Engineer: How does a nanobody grip a mostly helical surface where carboxylates lie among aromatic and aliphatic side chains? It has to cover the greasy parts without stranding the charges. Our target is a Bacteroidota death-on-curing family toxin from a type II toxin-antitoxin system, possibly just one domain.

Target: MFSLEDVILYHDKAIELYGGSRGIRDYGLLDAALHRPWQTFGGEDLYPGCFEKAAAIAESVILNHPFIDGNKRTAFLLCEALLENSNYTINEETDVIYDFLIGYLWEN

Starting nanobody: QVQLVESGGGLVQPGRSLRLSCAASGYTDGLPRMAWYRQAPGKQRELVASIYMLGTAYYADSVKGRFTISRDNGKNTVYLQMNSLKPEDTAVYYCNVLSSKYWGQGTQVTVSS

Structure prediction before any mutation:
């Protein structure tokens, strides 16, 4: 699970790499976004796999717009970070799945 | 729309090096995974290397140890440093973003005596 500090660090990284203004526009919406991947219903994960969790946090950051700037960039970095933290081996098959997820988020 | 322009291809002797560049323009929110593919005559297009926003890279077995992918996020540019080139590396090299979505026109690399 990402802490608030982790998500802010990735936001700072996104601004460092690509420019823009640092800052949180809405802490409540940020808190909601960072917790969504680990939500449960009836004791079961709503997002059981690492790609589902990556999609959930990325989509929530994009839609909730919790930062002043760099929400989409931050979402993509969080997606990458979540997959890396899941001990998922990066290879040709996972690249395809990643691109499918990011392609949807990129265009919307 | 993302536009990709490759450069740096050419004719070289075996054992030599080339550096390919791909400049991306259009959408400015930072590009996600960027990749190099290649297609030799009569063969299917194959992944050569890819690199993620945070710098993690993947390499096909046939190029591992000889090729290095890198990116300059501020310029939305990806590079492929190709060392110890072999005739088998002869192909058109394509820059790619989002798998099947955005492709460059390709740059020819020919490795021949």

Analyst: Every structure and outcome here is computed, and none is measured. Numbering runs sequentially along each chain, not by an antibody scheme. Substitutions are always in the binder, and each mutant is compared with the baseline, the best design so far.

Engineer: What does p.Ser50Asn/p.Leu98Ile do?

Analyst: It is predicted to weaken binding. Ser50 in CDR2 hydrogen-bonds to the target's Asp95, while Leu98 in CDR3 rests against its Ile102, Gly103 and Trp106. A longer polar group or earlier branching could spoil either fit, but the mutant's placement is too uncertain to say which.

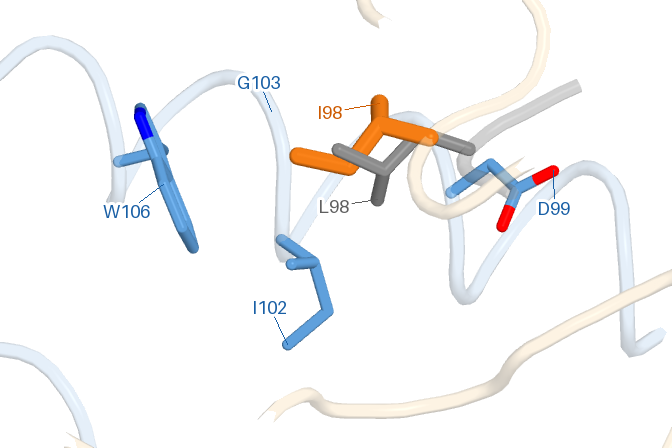
The site of p.Leu98Ile near target Ile102, Gly103 and Trp106, with the old side chain gray, the new one orange and target residues blue. These views use one predicted model apiece and draw its polar contacts as dashes; the text follows the consensus of the predictions, so the two can differ.

Engineer: And p.Met53His?

Analyst: That scores far below the baseline. Met53 in CDR2 nestles among the target's Tyr18, Phe76 and Leu77, its backbone bonded to Glu80. No reliable pose emerges, but a rigid, polar ring probably suits this greasy patch less than flexible methionine.

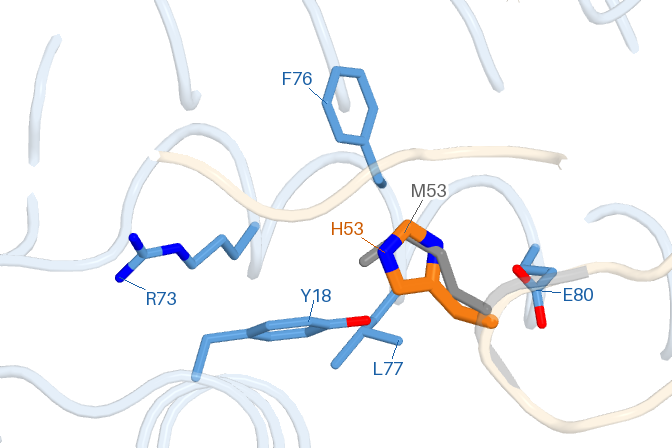
The p.Met53His substitution beside target Tyr18, Phe76 and Leu77.

Engineer: What about p.Arg33Asn/p.Met53Thr/p.Tyr102His?

Analyst: Expect sharply reduced affinity. Arg33 in CDR1 forms salt bridges with the target's Asp95 and Asp99, which neutral asparagine cannot. Threonine shortens position 53, and histidine replaces a CDR3 tyrosine bonded to target Glu107. With the pose unresolved, the blame cannot be divided.

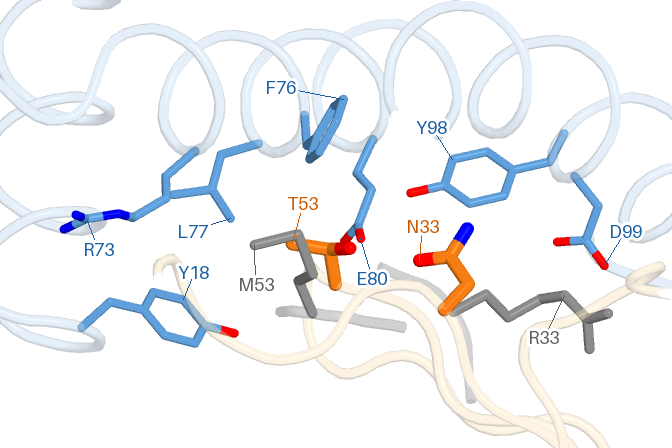
The p.Met53Thr/p.Arg33Asn substitutions laid onto the earlier pose, near target Phe76, Tyr98 and Asp99.

Engineer: How does p.Tyr27Leu/p.Gly30Ser/p.Tyr58Glu fare?

Analyst: It is computed to be unfavorable and has no dependable pose. In CDR1, Tyr27 touches the target's Trp106 and Gly30 only grazes the surface. Tyr58 in CDR2 covers target Ile90 and Asn91, where glutamate might be repelled by neighboring acids.

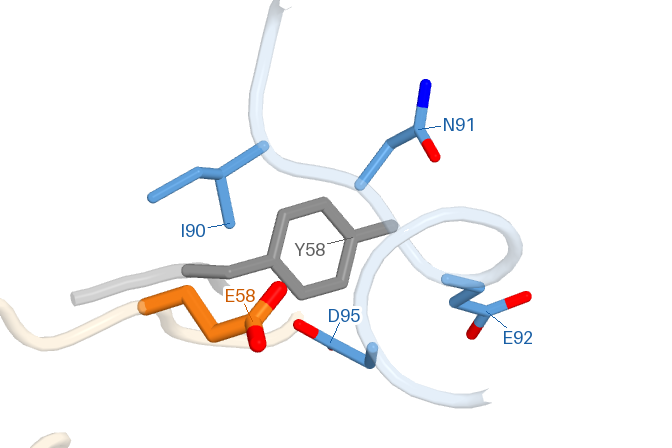
The p.Tyr58Glu substitution near target Ile90, Asn91 and Glu92.

Engineer: Take p.Arg33Phe/p.Tyr58Lys.

Analyst: Binding is predicted to weaken greatly. Phenylalanine cannot keep Arg33's salt bridges, and lysine removes the ring over the target's Ile90. Relocating the positive charge apparently does not compensate, though the new geometry is unclear.

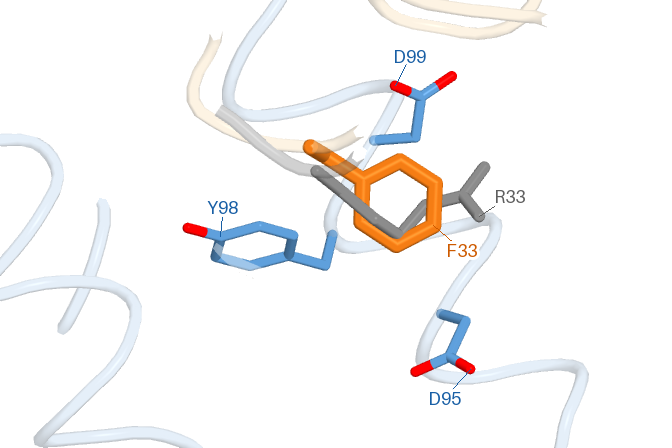
The p.Arg33Phe substitution facing target Asp95, Tyr98 and Asp99.

Engineer: What happens with p.Tyr102Arg?

Analyst: It is expected to enhance affinity and becomes the baseline. The hydrogen bond to target Glu107 disappears, and arginine finds no lasting partner. Elsewhere, the binder's Thr28 backbone bonds to target Arg73, its Asp29 pairs with Lys72, and its Tyr52 bonds to Thr94, while some packing is lost. Any benefit seems indirect.

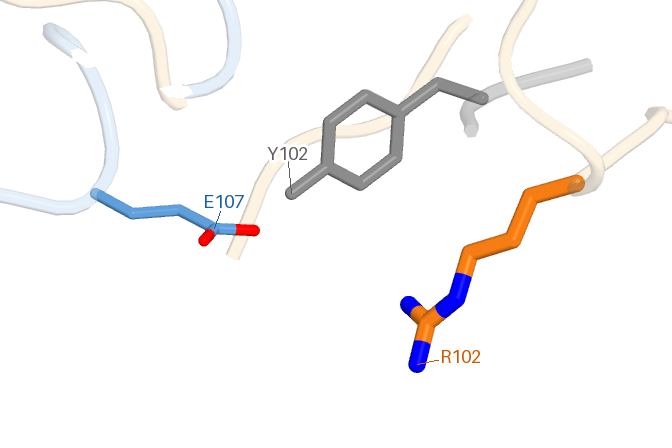
The p.Tyr102Arg substitution shown with target Glu107.

Engineer: From there, p.Tyr27Asn?

Analyst: It scores below the new baseline. Tyrosine leaned on the target's Trp106, whereas the smaller asparagine makes no steady contact. The binder's Asp29 also switches from Lys72 to Arg73, and Thr28 loses its bond, suggesting that CDR1 resettles.

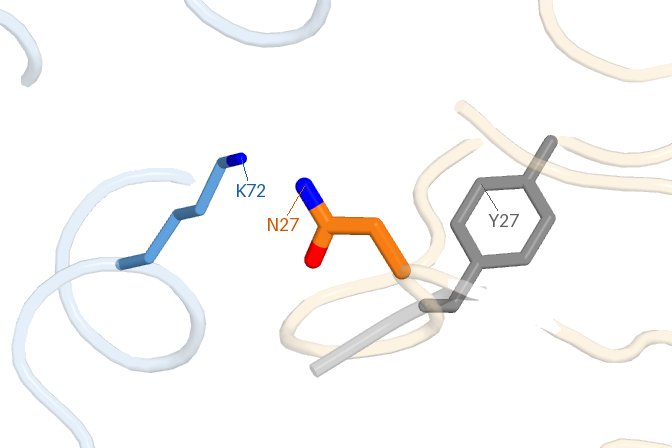
The p.Tyr27Asn substitution near target Lys72, with the old binder laid onto the new pose.

Engineer: And p.Thr56Phe?

Analyst: That is expected to reduce affinity. Thr56 in CDR2 touches the target's Ile90 and hydrogen-bonds to its Glu84. Phenylalanine contacts both but has no hydroxyl for the carboxylate, a plausible cost. The links to target Lys72 and Thr94 also vanish.

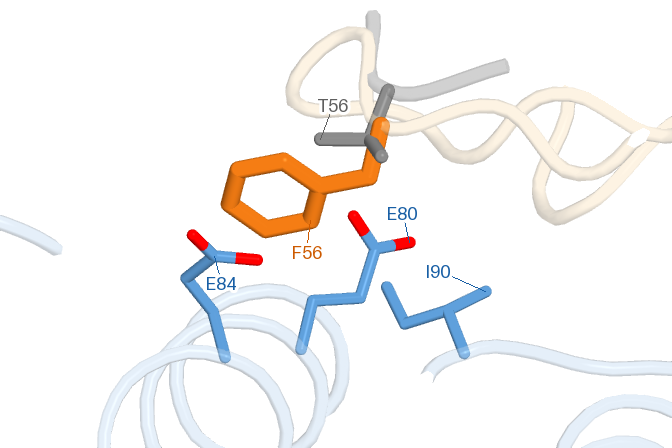
The p.Thr56Phe substitution among target Glu80, Glu84 and Ile90.

Engineer: What of p.Tyr52Arg/p.Ser99Tyr?

Analyst: The pair is computed to be strongly unfavorable, with no trustworthy placement. Tyr52 in CDR2 lies against the target's Glu80, Ile90 and Tyr98 and bonds to Thr94 and Asp95. Arginine may fill that space poorly despite its complementary charge. Tyrosine also adds bulk where Ser99 in CDR3 bonds to target Asp99.

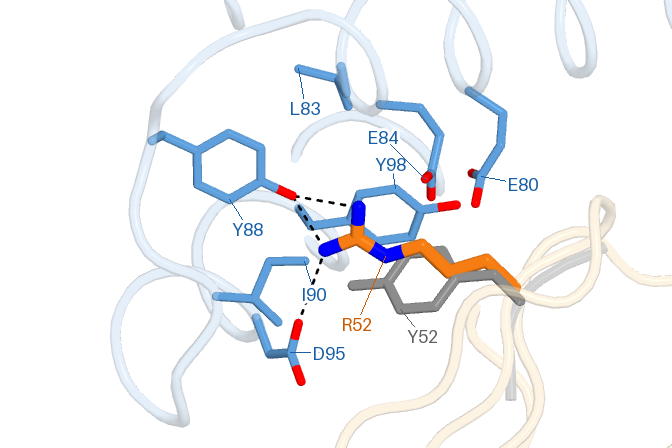
The p.Tyr52Arg substitution near target Glu80, Ile90, Asp95 and Tyr98.

Engineer: How about p.Met53Leu/p.Leu54His?

Analyst: It scores far below the baseline. Both original residues touch the target's Leu77 and offer backbone hydrogen bonds to Glu80. Leucine's branching or histidine's polarity could disturb this turn, but no clear pose shows how.

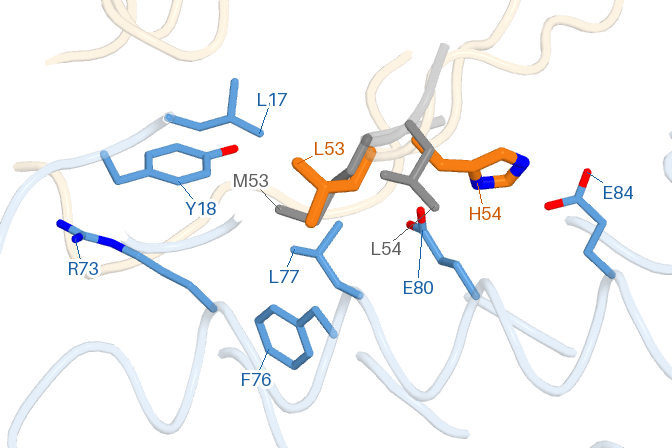
The p.Met53Leu/p.Leu54His substitutions beside target Phe76, Leu77 and Glu80.

Engineer: Consider p.Tyr52Trp/p.Ala57Thr/p.Val97Leu.

Analyst: A large loss of affinity is predicted, and the docking is uncertain. Tryptophan enlarges an interface ring, Ala57 in CDR2 has no stable target contact, and Val97 in CDR3 just brushes target Trp106. Those contacts do not identify a cause.

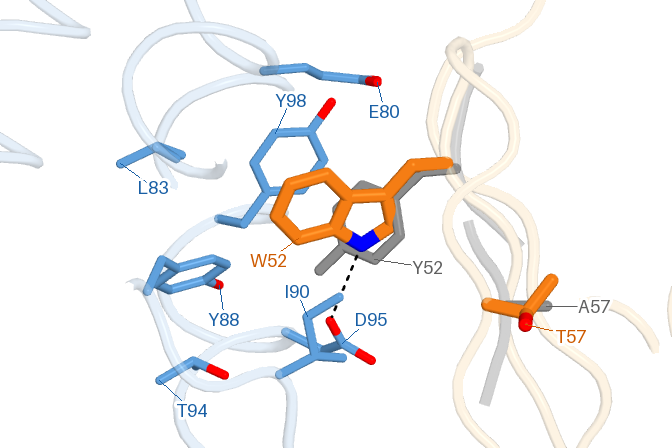
The p.Tyr52Trp/p.Ala57Thr substitutions with target Leu83, Ile90 and Tyr98.

Engineer: What does p.Tyr58Ala do?

Analyst: It is predicted to weaken binding greatly. In this baseline, Tyr58 spans the target's Ile90, Asn91, Glu92 and Asp95, hydrogen-bonding to Asp95 and the Glu92 backbone. Alanine offers neither ring nor hydroxyl and yields no convincing pose, so this side chain looks like an anchor.

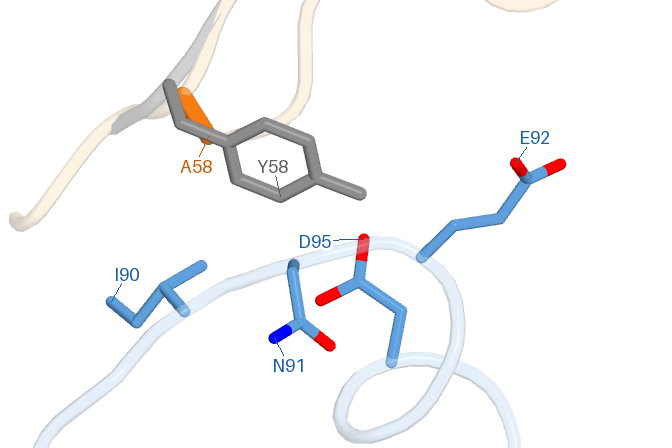
The p.Tyr58Ala substitution beside target Ile90, Asn91, Glu92 and Asp95.

Engineer: And p.Leu31Met/p.Met53Ser?

Analyst: That is computed to be highly unfavorable. Leu31 in CDR1 only skims the target's Tyr18, while serine is too small and polar to cover Met53's patch. The latter seems the likelier problem, although the pose is undetermined.

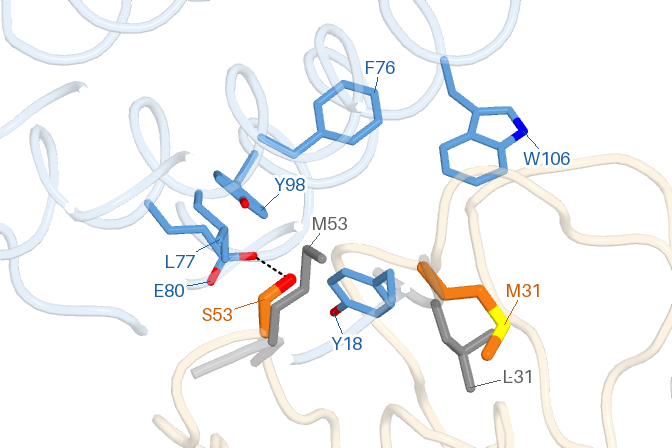
The p.Met53Ser/p.Leu31Met substitutions near target Tyr18, Phe76 and Trp106.

Engineer: What about p.Tyr52Trp/p.Ser99Lys/p.Arg102Tyr?

Analyst: It is expected to enhance affinity greatly and becomes the baseline. Trp52 reaches the target's Leu83 while keeping the contacts with Glu80, Ile90 and Tyr98 and a bond to Asp95. Lys99 retains only the backbone bond to target Asp99, and the restored Tyr102 now meets Trp106. The binder's Pro32 also gains Phe76. Broader hydrophobic coverage may help, but no substitution earns sole credit, and Trp52 fared poorly in other company.

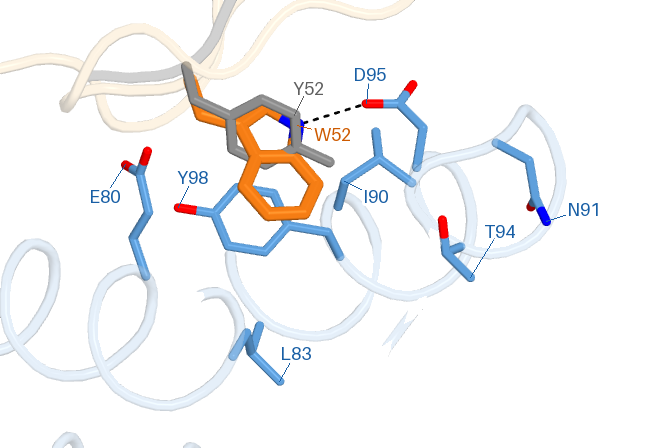
The p.Tyr52Trp substitution among target Glu80, Leu83, Ile90, Asp95 and Tyr98.

Engineer: On that background, p.Pro32Tyr/p.Arg33His/p.Ser50Asn?

Analyst: It scores far lower and lacks a credible pose. Compact Pro32 sits against the target's Phe76 and Ile102, where tyrosine may crowd. Mostly neutral histidine is a poor stand-in for Arg33's salt bridges, and Ser50's bond to target Asp95 is also at risk.

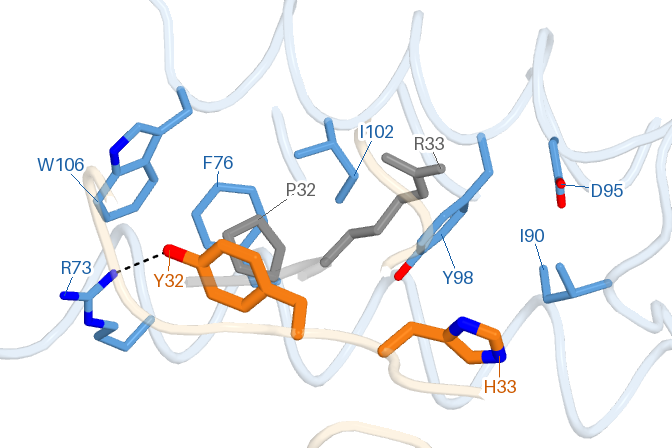
The p.Pro32Tyr/p.Arg33His substitutions near target Phe76, Asp95 and Ile102.

Engineer: And p.Tyr58His/p.Leu98Tyr?

Analyst: Predicted binding weakens sharply. Histidine shrinks the ring over the target's Ile90 to Glu92, while tyrosine adds bulk against its Ile102 and Trp106. Either could misfit, and the model settles on no firm arrangement.

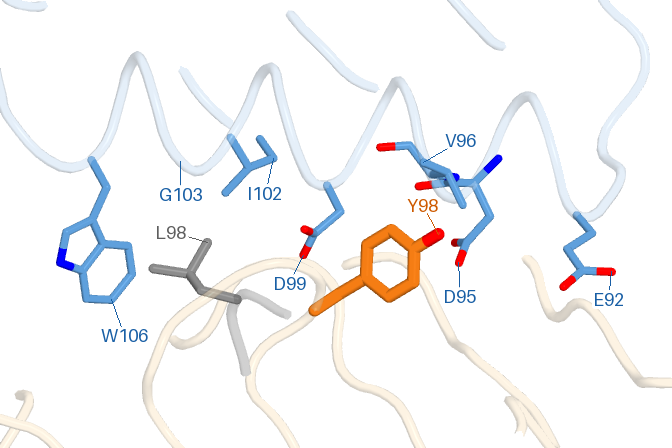
The p.Leu98Tyr substitution laid onto the earlier pose, near target Ile102, Gly103 and Trp106.

Engineer: How does p.Tyr27Asn/p.Val97Leu compare?

Analyst: It is computed to be favorable and is carried forward. Asn27 scarcely touches the target's Trp106, but Leu97 reaches it where valine had no steady contact. The binder's Asp29 meets that ring too and trades Arg73 for Lys72. Leucine may make up for the lost tyrosine, but both substitutions appeared in losing mutants, so context seems to matter.

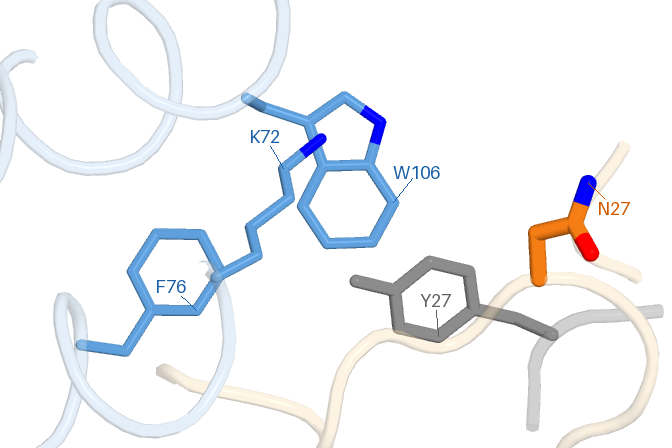
The p.Tyr27Asn substitution near target Lys72, Phe76 and Trp106.

Engineer: What about p.Trp52Tyr/p.Thr56Arg/p.Lys99Ser?

Analyst: Affinity is expected to drop steeply. Tyr52 loses the target's Leu83. Arg56 touches Glu84 and Ile90 but gives up threonine's hydrogen bonds to Glu80 and Glu84 without forming a salt bridge. Ser99 regains a side-chain bond to target Asp99, apparently too little to offset the losses.

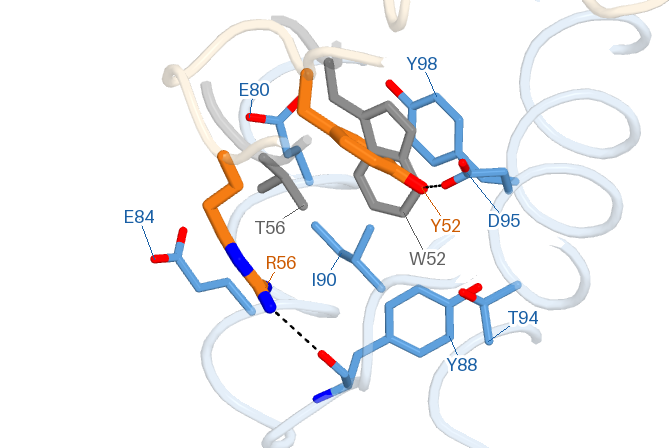
The p.Trp52Tyr/p.Thr56Arg substitutions near target Glu80, Glu84, Ile90 and Tyr98.

Engineer: Which design leads overall?

Analyst: The one carrying p.Tyr27Asn/p.Tyr52Trp/p.Val97Leu/p.Ser99Lys relative to the start. It scores far above the starting nanobody, and its interface is modelled with confidence.

Final nanobody: QVQLVESGGGLVQPGRSLRLSCAASGNTDGLPRMAWYRQAPGKQRELVASIWMLGTAYYADSVKGRFTISRDNGKNTVYLQMNSLKPEDTAVYYCNLLKSKYWGQGTQVTVSS

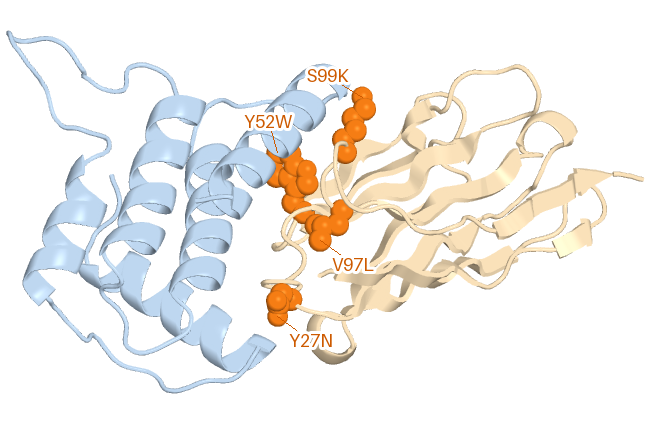
The final complex, with the target pale blue, the binder pale orange and side chains that differ from the start as orange spheres.

Engineer: So what does this target want?

Analyst: The predictions favor an interface centered on CDR2. That means a large aromatic at 52 reaching the target's Leu83 and Ile90, flexible Met53 and aliphatic Leu54 over its Phe76 and Leu77 patch, and Tyr58 along its Ile90 to Glu92 loop. The target's acids are met by the binder's Arg33, Lys101 and the small hydroxyl side chains of Ser50 and Thr56. The binder's Pro32, Leu97, Leu98 and Tyr102 surround target Trp106.

The single substitutions argue most directly against histidine at 53, phenylalanine at 56 and alanine at 58. Removing the charge at 33 or reshaping 98 also looks risky, though those changes never come alone. Positions 27, 52, 97 and 102 are best judged together with the surrounding sequence.